# Designing a minibinder for a cyanobacterial putative restriction endonuclease

How can two helices satisfy a surface that mixes positive charge, negative charge, aromatic rings and exposed backbone? Each polar group they cover must give up water and needs a partner in return, while each nonpolar patch needs a side chain of matching shape. This is the problem posed to a 65-residue minibinder by our target, a putative restriction endonuclease domain-containing protein from Cyanobacteriota.

Target sequence: MVTTPVKKLTFEEYLIYDDGSGFHYELVDGRLELMNPPTIQHFLIVAFLDTAFIAEIQRLSLPWLTFRETGTRTGKNKSRLTDLSVVTQEQARELIHASAVFELPPLLIVEVVSPDSIKRDYRYKRSEYAAVEIPEYWIVDPLKEKISVLWLEEGFYEETVFTGNQQVISRTFPELAITVDQVFSAGNL

Starting binder: LTKEEKAKLREIAKIGPRRFVKLFNEIVWDYKDDGGDSEETIEEMYDIYDEADVFFKSLFAYLDQ

In silico complex, binder last:
């Protein structure tokens, strides 16, 4: 039983890590970081976006899947938990019998901001996701009532901010027809 | 500069942002791995990241004219 800070983990050790707690961890520079449980608002927003993406995938017969709360490797000893990701069926097939941590870049990642994740979502994940070449990253911020869509351009993300009754513009889903208001209304019962 | 000359410089310049982004995350990792925990230092690193982003976008806008 480990009763003191655990020595740094490799990515491979992280993939099989189980302390029996049932807690969800990110691997950040070889250290386990405990993730706070999300709010119901958070889950409702994620569910709305997941439903909208699934509808587009089905309508266009795209060979893609969505996953909630799967891992994405962002460095040698770094793995993030993503609120929602869009991946190819081929990426998912390679992990059918393995831990759900994607080592190839997802097509799109969504992060829903909470008070304890502001710097993580806007600064840390932004730089990490750009470095592993994730083409599209959404920062959905119910605190500021905005959605930032980041498109990878020449190594850095180019950001467009949407608010209110604006439609959210996605390169991954160019015909997606949802507004920022619809997303945040889904988070309010 | 001629379009050909700008294209050559654009090709060289494309290496910069991709290399910067990969090396930046390694530098932040090394700082934390060495026991660094100053929030001010980490924020300054990310301020530099943001400045580099602006710089490369400005350079590409010029070279794409």

All structures and binding effects here are computed, and only experiments could confirm them. Each variant is built on and compared with the reference, the best design so far, which is initially the starting binder. Residues belong to the binder unless marked as the target's.

## Y46->T + F60->H

It would seem that Y46->T + F60->H leaves predicted affinity for the target far lower. In the reference, both residues lie on helix 2. Y46 rests against target R123 and Y124 and hydrogen-bonds to that arginine through its own backbone, while F60 lies against target E154.

The variant cannot be placed reliably, so its contacts are unknown. Threonine offers less surface than tyrosine and histidine is more polar than phenylalanine, so either could contribute to the loss.

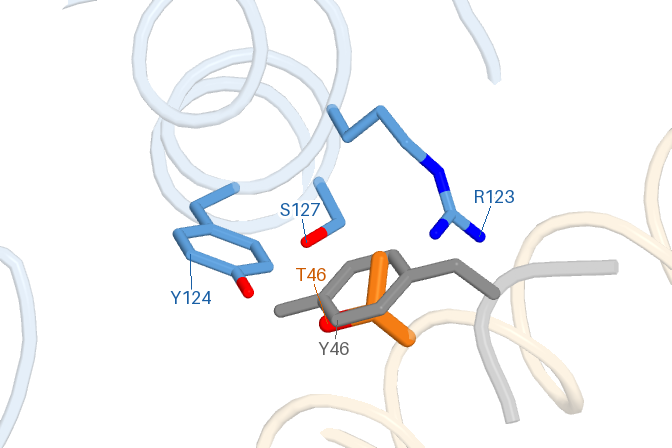
Y46->T beside target R123, Y124 and S127, with the old side chain gray, the new one orange and target residues blue. Dashes in these pictures mark polar contacts in a single prediction; the text counts only contacts that most of the models share.

## F24->H + Y46->E

When F24->H + Y46->E is introduced, the modelled complex is weaker. F24, on helix 1, touches target S127, whereas histidine finds no lasting partner. E46 keeps the contacts with target R123 and forms a salt bridge to target K119, but leaves target Y124.

Meanwhile, the bridges from E43 to target K119 and from D47 to target R123 disappear. A new charge pair need not be a net gain.

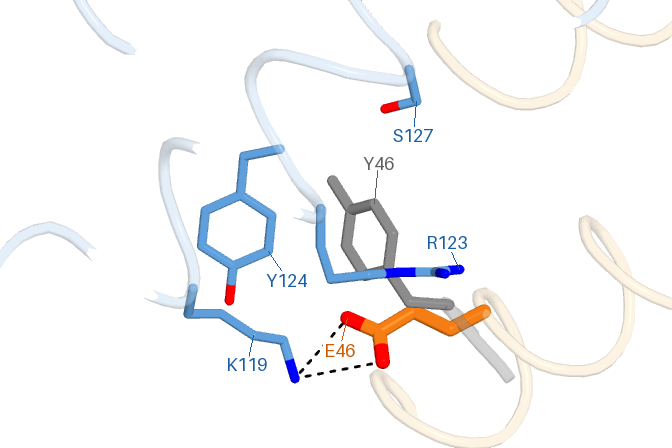
Y46->E among target K119, R123, Y124 and S127.

## F24->I + Y46->F

With F24->I + Y46->F, predicted binding deteriorates relative to the reference. I24 loses touch with target S127. F46 still lies against target R123 and Y124, but its backbone hydrogen bond is gone, as is the bridge from D47 to target R123. Contacts also shift along helix 1, so the loss cannot be assigned to tyrosine's missing hydroxyl alone.

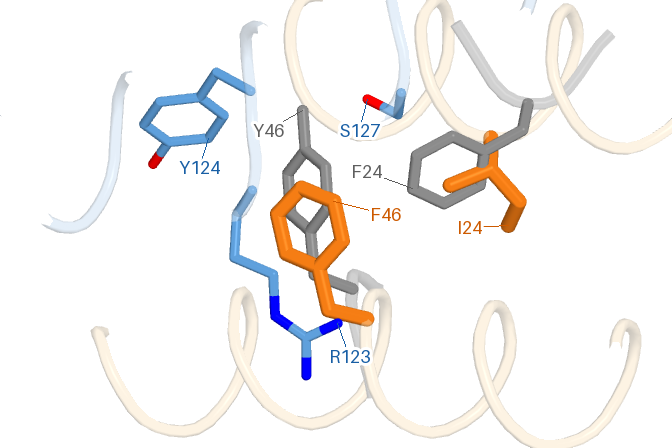
Y46->F and F24->I near target R123, Y124 and S127.

## Y46->E

Following Y46->E alone, the complex shows impaired binding in the prediction. No trustworthy arrangement emerges to show what the glutamate does. The substitution is nevertheless unfavorable by itself, plausibly because a small, charged side chain cannot replace a broad ring against target R123 and Y124.

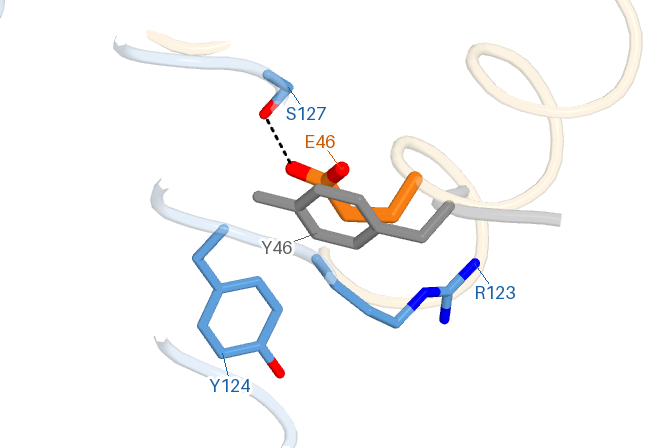
Y46->E beside target R123, Y124 and S127.

## V21->F

In the V21->F variant, the computed interaction with the target is weakened. V21 on helix 1 nestles among target A130, A131, G155 and F156. Phenylalanine keeps the latter pair but loses the alanines, and both F20 and Y49 come away from target F156.

A new bridge from K14 to target E154 does not compensate. The ring is probably too bulky for the space that valine fills.

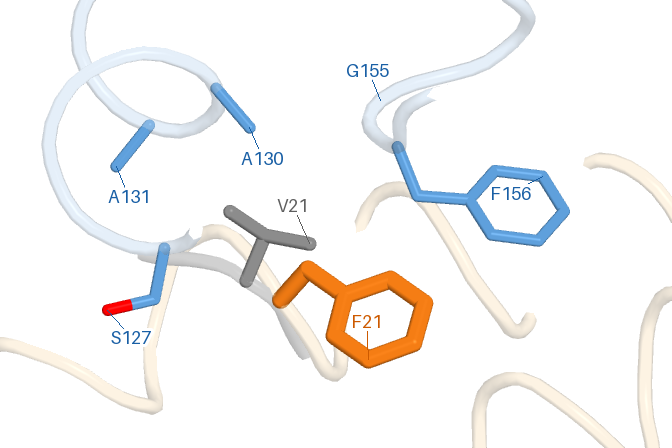
V21->F among target S127, A130, A131, G155 and F156.

## E39->M

Once E39->M is made, the predicted interaction stays about as in the reference. E39, early in helix 2, only grazes target K119, and methionine only grazes target Y124. Although R18 gains a bridge to target E154, exchanging these marginal contacts seems to matter little, and the substitution is not kept.

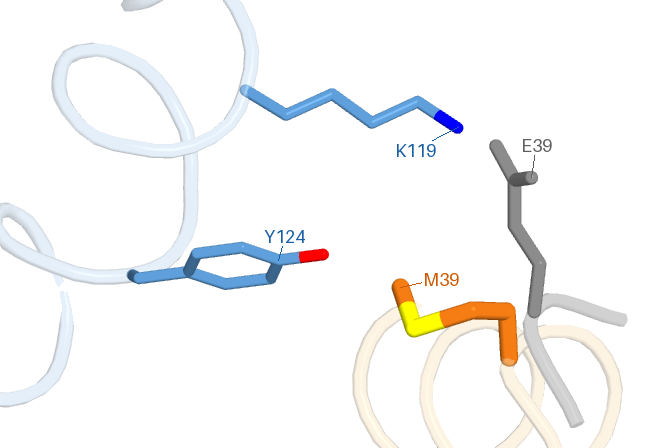
E39->M near target K119 and Y124.

## D33->E + F60->T

It would seem that D33->E + F60->T leaves predicted affinity roughly where it was. At the end of helix 1, the longer acid preserves the salt bridge to target K8. T60 gives up the contact with target E154, as do R10 and P17, which suggests that these contacts are dispensable in this setting. The reference stands.

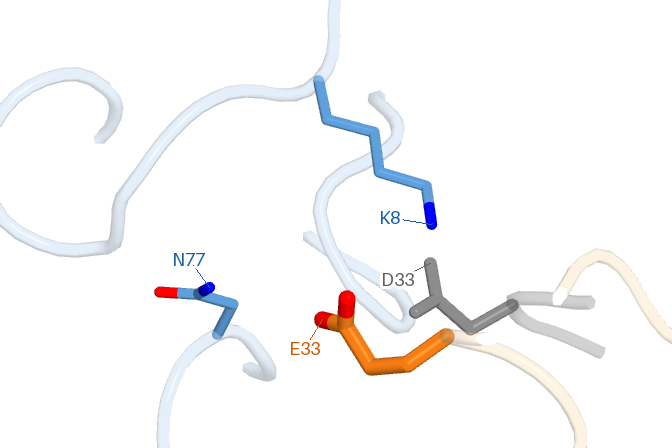
D33->E beside target K8 and N77.

## R18->K + D50->P

When R18->K + D50->P is introduced, the complex is predicted to be much weaker. In the reference, R18 on helix 1 pairs with target E133, and D50 on helix 2 with target R123.

The variant has no dependable binding geometry. Proline is the likelier culprit, since it removes an acid and lacks the amide hydrogen needed in mid-helix, but its effect is not isolated.

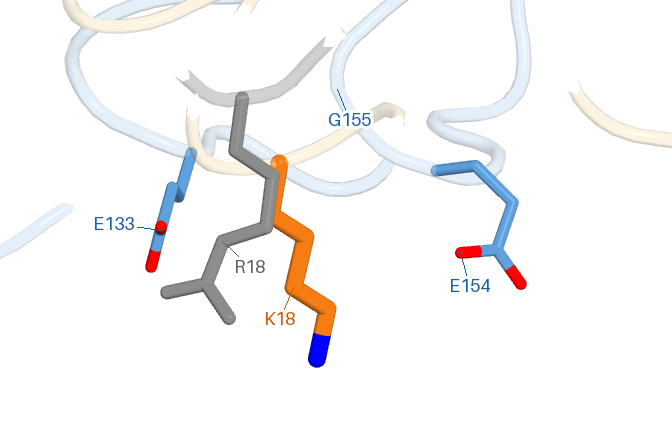
R18->K near target E133, E154 and G155, with the variant laid onto the reference's pose.

## K22->S + E39->Q

With K22->S + E39->Q, computed binding persists essentially unchanged. K22 on helix 1 donates a hydrogen bond to the backbone of target A131, which the short serine does not maintain. Q39 gains a hydrogen bond to target Y124. The loss and gain may cancel, or both may be small, and neither substitution is carried forward.

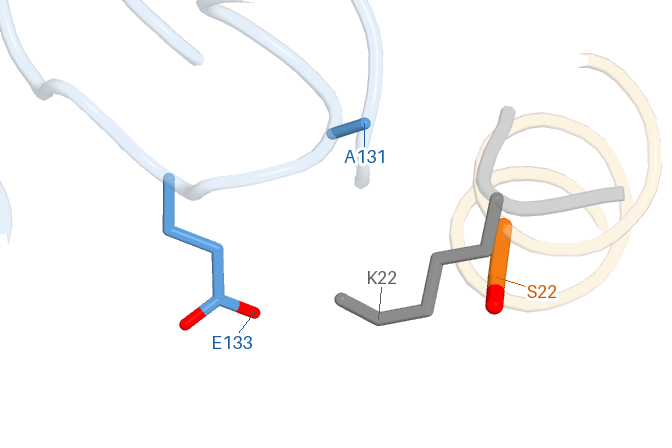
K22->S near target A131 and E133.

## W29->E + D33->S

Following W29->E + D33->S, the complex shows greatly improved predicted binding. W29, late in helix 1, leans on target D29 and N77. Glutamate instead fits against target D29, G75 and K76 and hydrogen-bonds to the backbone of target K76 and N77. S33 exchanges the bridge to target K8 for a hydrogen bond from its own backbone, and also bonds to the backbone of target D29. N25 gains a bond to the backbone of target T74.

A carboxylate suits a loop's exposed amide groups, which may outweigh its repulsion from target D29, and removing the acid at position 33 may ease that repulsion. Both substitutions are carried into the new reference, with their separate contributions unknown.

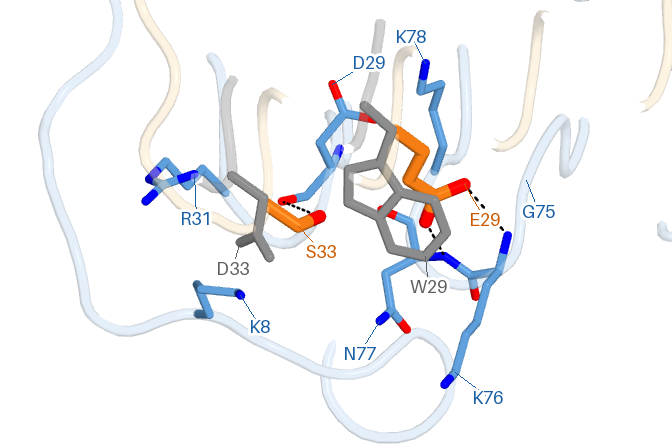
W29->E and D33->S among target K8, D29, G75, K76 and N77.

## F20->L

In the F20->L variant, the modelled interaction is weakened. F20 on helix 1 sits against target F156, which leucine scarcely reaches. F56 also loses that ring, and N25 shifts from target T74 to S127. Hydrophobicity alone appears insufficient here, with the reach and flat face of phenylalanine probably supporting an aromatic cluster.

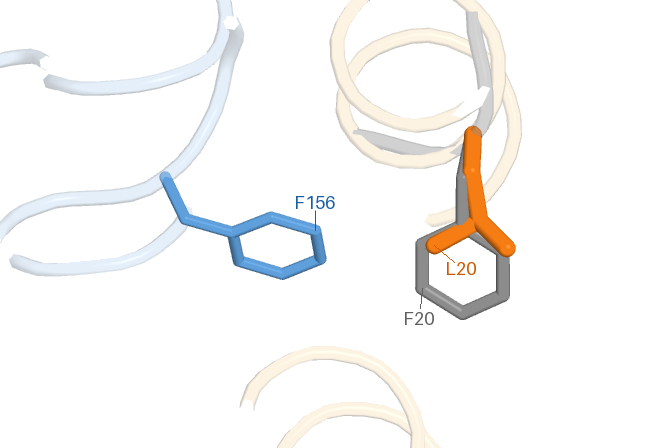
F20->L beside target F156.

## E29->Y + Y49->R

Once E29->Y + Y49->R is made, the predicted interaction is severely undermined. Y29 touches target D29 and hydrogen-bonds to target N77, but lacks glutamate's bonds to the loop backbone. On helix 2, R49 retains tyrosine's contacts with target S127 and F156 and adds a hydrogen bond to the serine, yet brings positive charge close to target R126. Lost backbone bonds and new repulsion could both contribute.

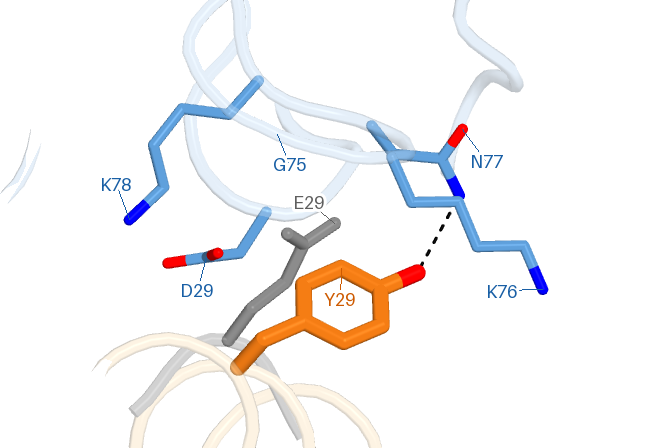
E29->Y beside target D29, G75, K76 and N77.

## K22->E + E39->R

It would seem that K22->E + E39->R leaves computed affinity far lower. In the current reference, K22 bonds to the backbone of target A131 and pairs with target E133, while E39 pairs with target K119. After the reversals, E22 has no stable partner and R39 faces a like charge in target K119. R18 also loses target E133.

Neutral replacements at these positions are tolerated in the starting binder, so reversing the charges may cost more than removing them, although the backgrounds differ.

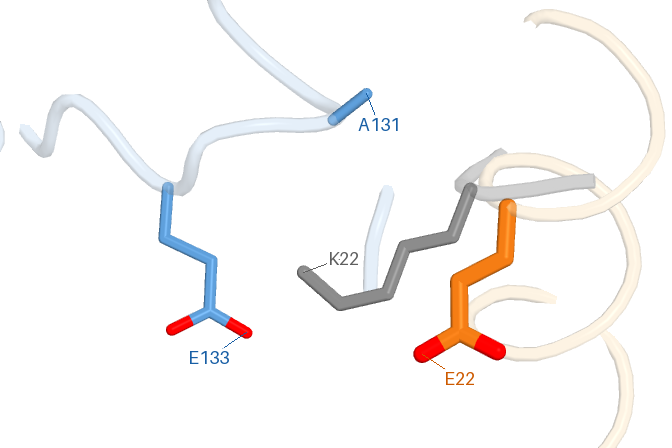
K22->E near target A131 and E133.

## R18->K + V21->Q

When R18->K + V21->Q is introduced, the modelled complex is far weaker. Lysine keeps the charge of R18 but not its bridge to target E133. Q21 gains a hydrogen bond to the backbone of target G155 while losing target A130, and K22 lets go of target A131 and E133.

As with phenylalanine, a larger residue at position 21 may fit poorly, though K18 could share responsibility.

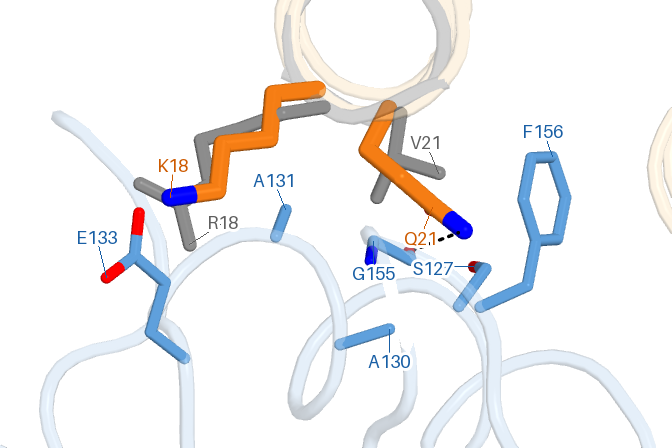
V21->Q and R18->K among target A130, A131, E133, G155 and F156.

## E29->F + I42->M

With E29->F + I42->M, predicted binding deteriorates sharply against the reference. M42 on helix 2 settles against target Y124, which isoleucine only brushes. F29 contacts target D29 and N77, but its ring cannot reproduce glutamate's hydrogen bonds. Together with tryptophan and tyrosine at this position, it suggests that the loop prefers a backbone hydrogen-bond acceptor to aromatic bulk, although no variant changes position 29 alone.

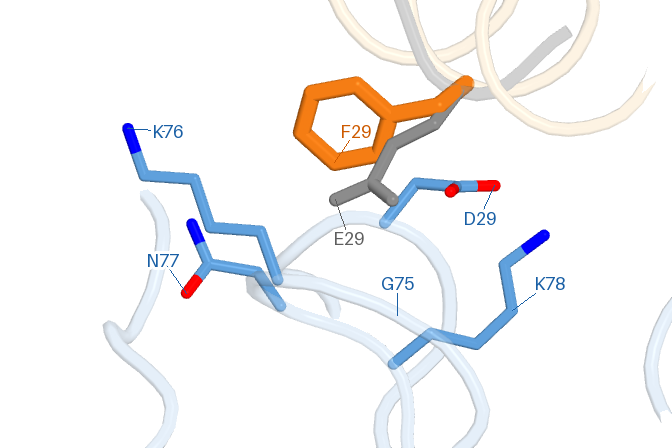
E29->F beside target D29, G75, K76 and N77.

## P17->S

Following P17->S, the complex shows improved binding in the prediction. P17 in helix 1 rests on target E154 and F156, whereas serine hydrogen-bonds to the backbone of target E154. K14 and R18 now also lie against that glutamate, and R18 moves its salt bridge there from target E133.

Unlike proline, serine can donate hydrogen bonds, and it may let this stretch settle more closely against the target loop. The substitution is kept.

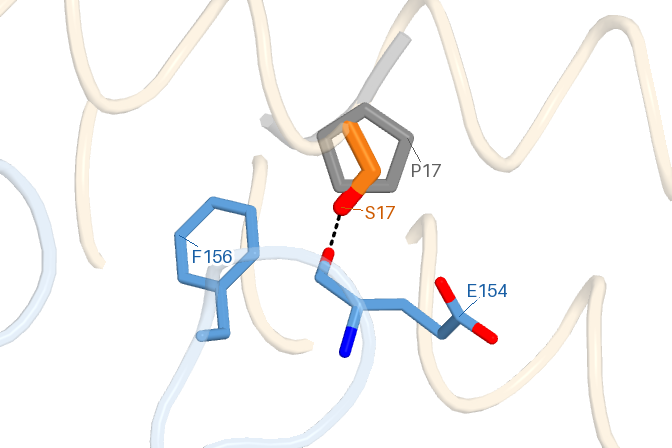
P17->S beside target E154 and F156.

## What this target wants from a binder

The best design overall carries P17->S + W29->E + D33->S. It is predicted to bind far better than the starting binder, with a confidently modelled interface.

Final binder: LTKEEKAKLREIAKIGSRRFVKLFNEIVEDYKSDGGDSEETIEEMYDIYDEADVFFKSLFAYLDQ

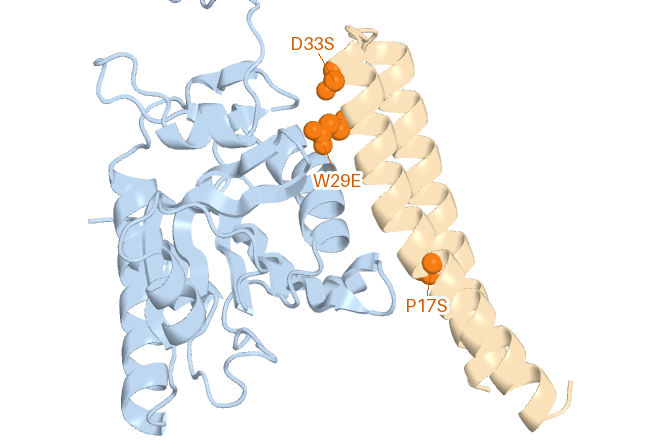
The whole final complex, with the target pale blue, the binder pale orange and the side chains that differ from the start as orange spheres.

At the target's loops, the predictions favor polar residues that engage the backbone: serine at position 17 for target E154, and glutamate at 29 for target K76 and N77, accompanied by serine at 33. Between these sites they favor well-fitted packing, with a compact valine at 21, phenylalanine at 20 against target F156, and tyrosine at 46 against target R123 and Y124.

Around this core, the favored design matches charge to charge. Acids at 39, 43, 47, 50 and 53 face target K119, R123 and R126, while bases at 10, 18 and 22 face target E154 and E133. The predictions argue against enlarging position 21 or giving up the rings at 20 and 46. On the less direct evidence of paired substitutions, they also disfavor aromatics at 29, replacing F24, arginine at 49, reversed charges at 22 and 39, and proline in the middle of helix 2.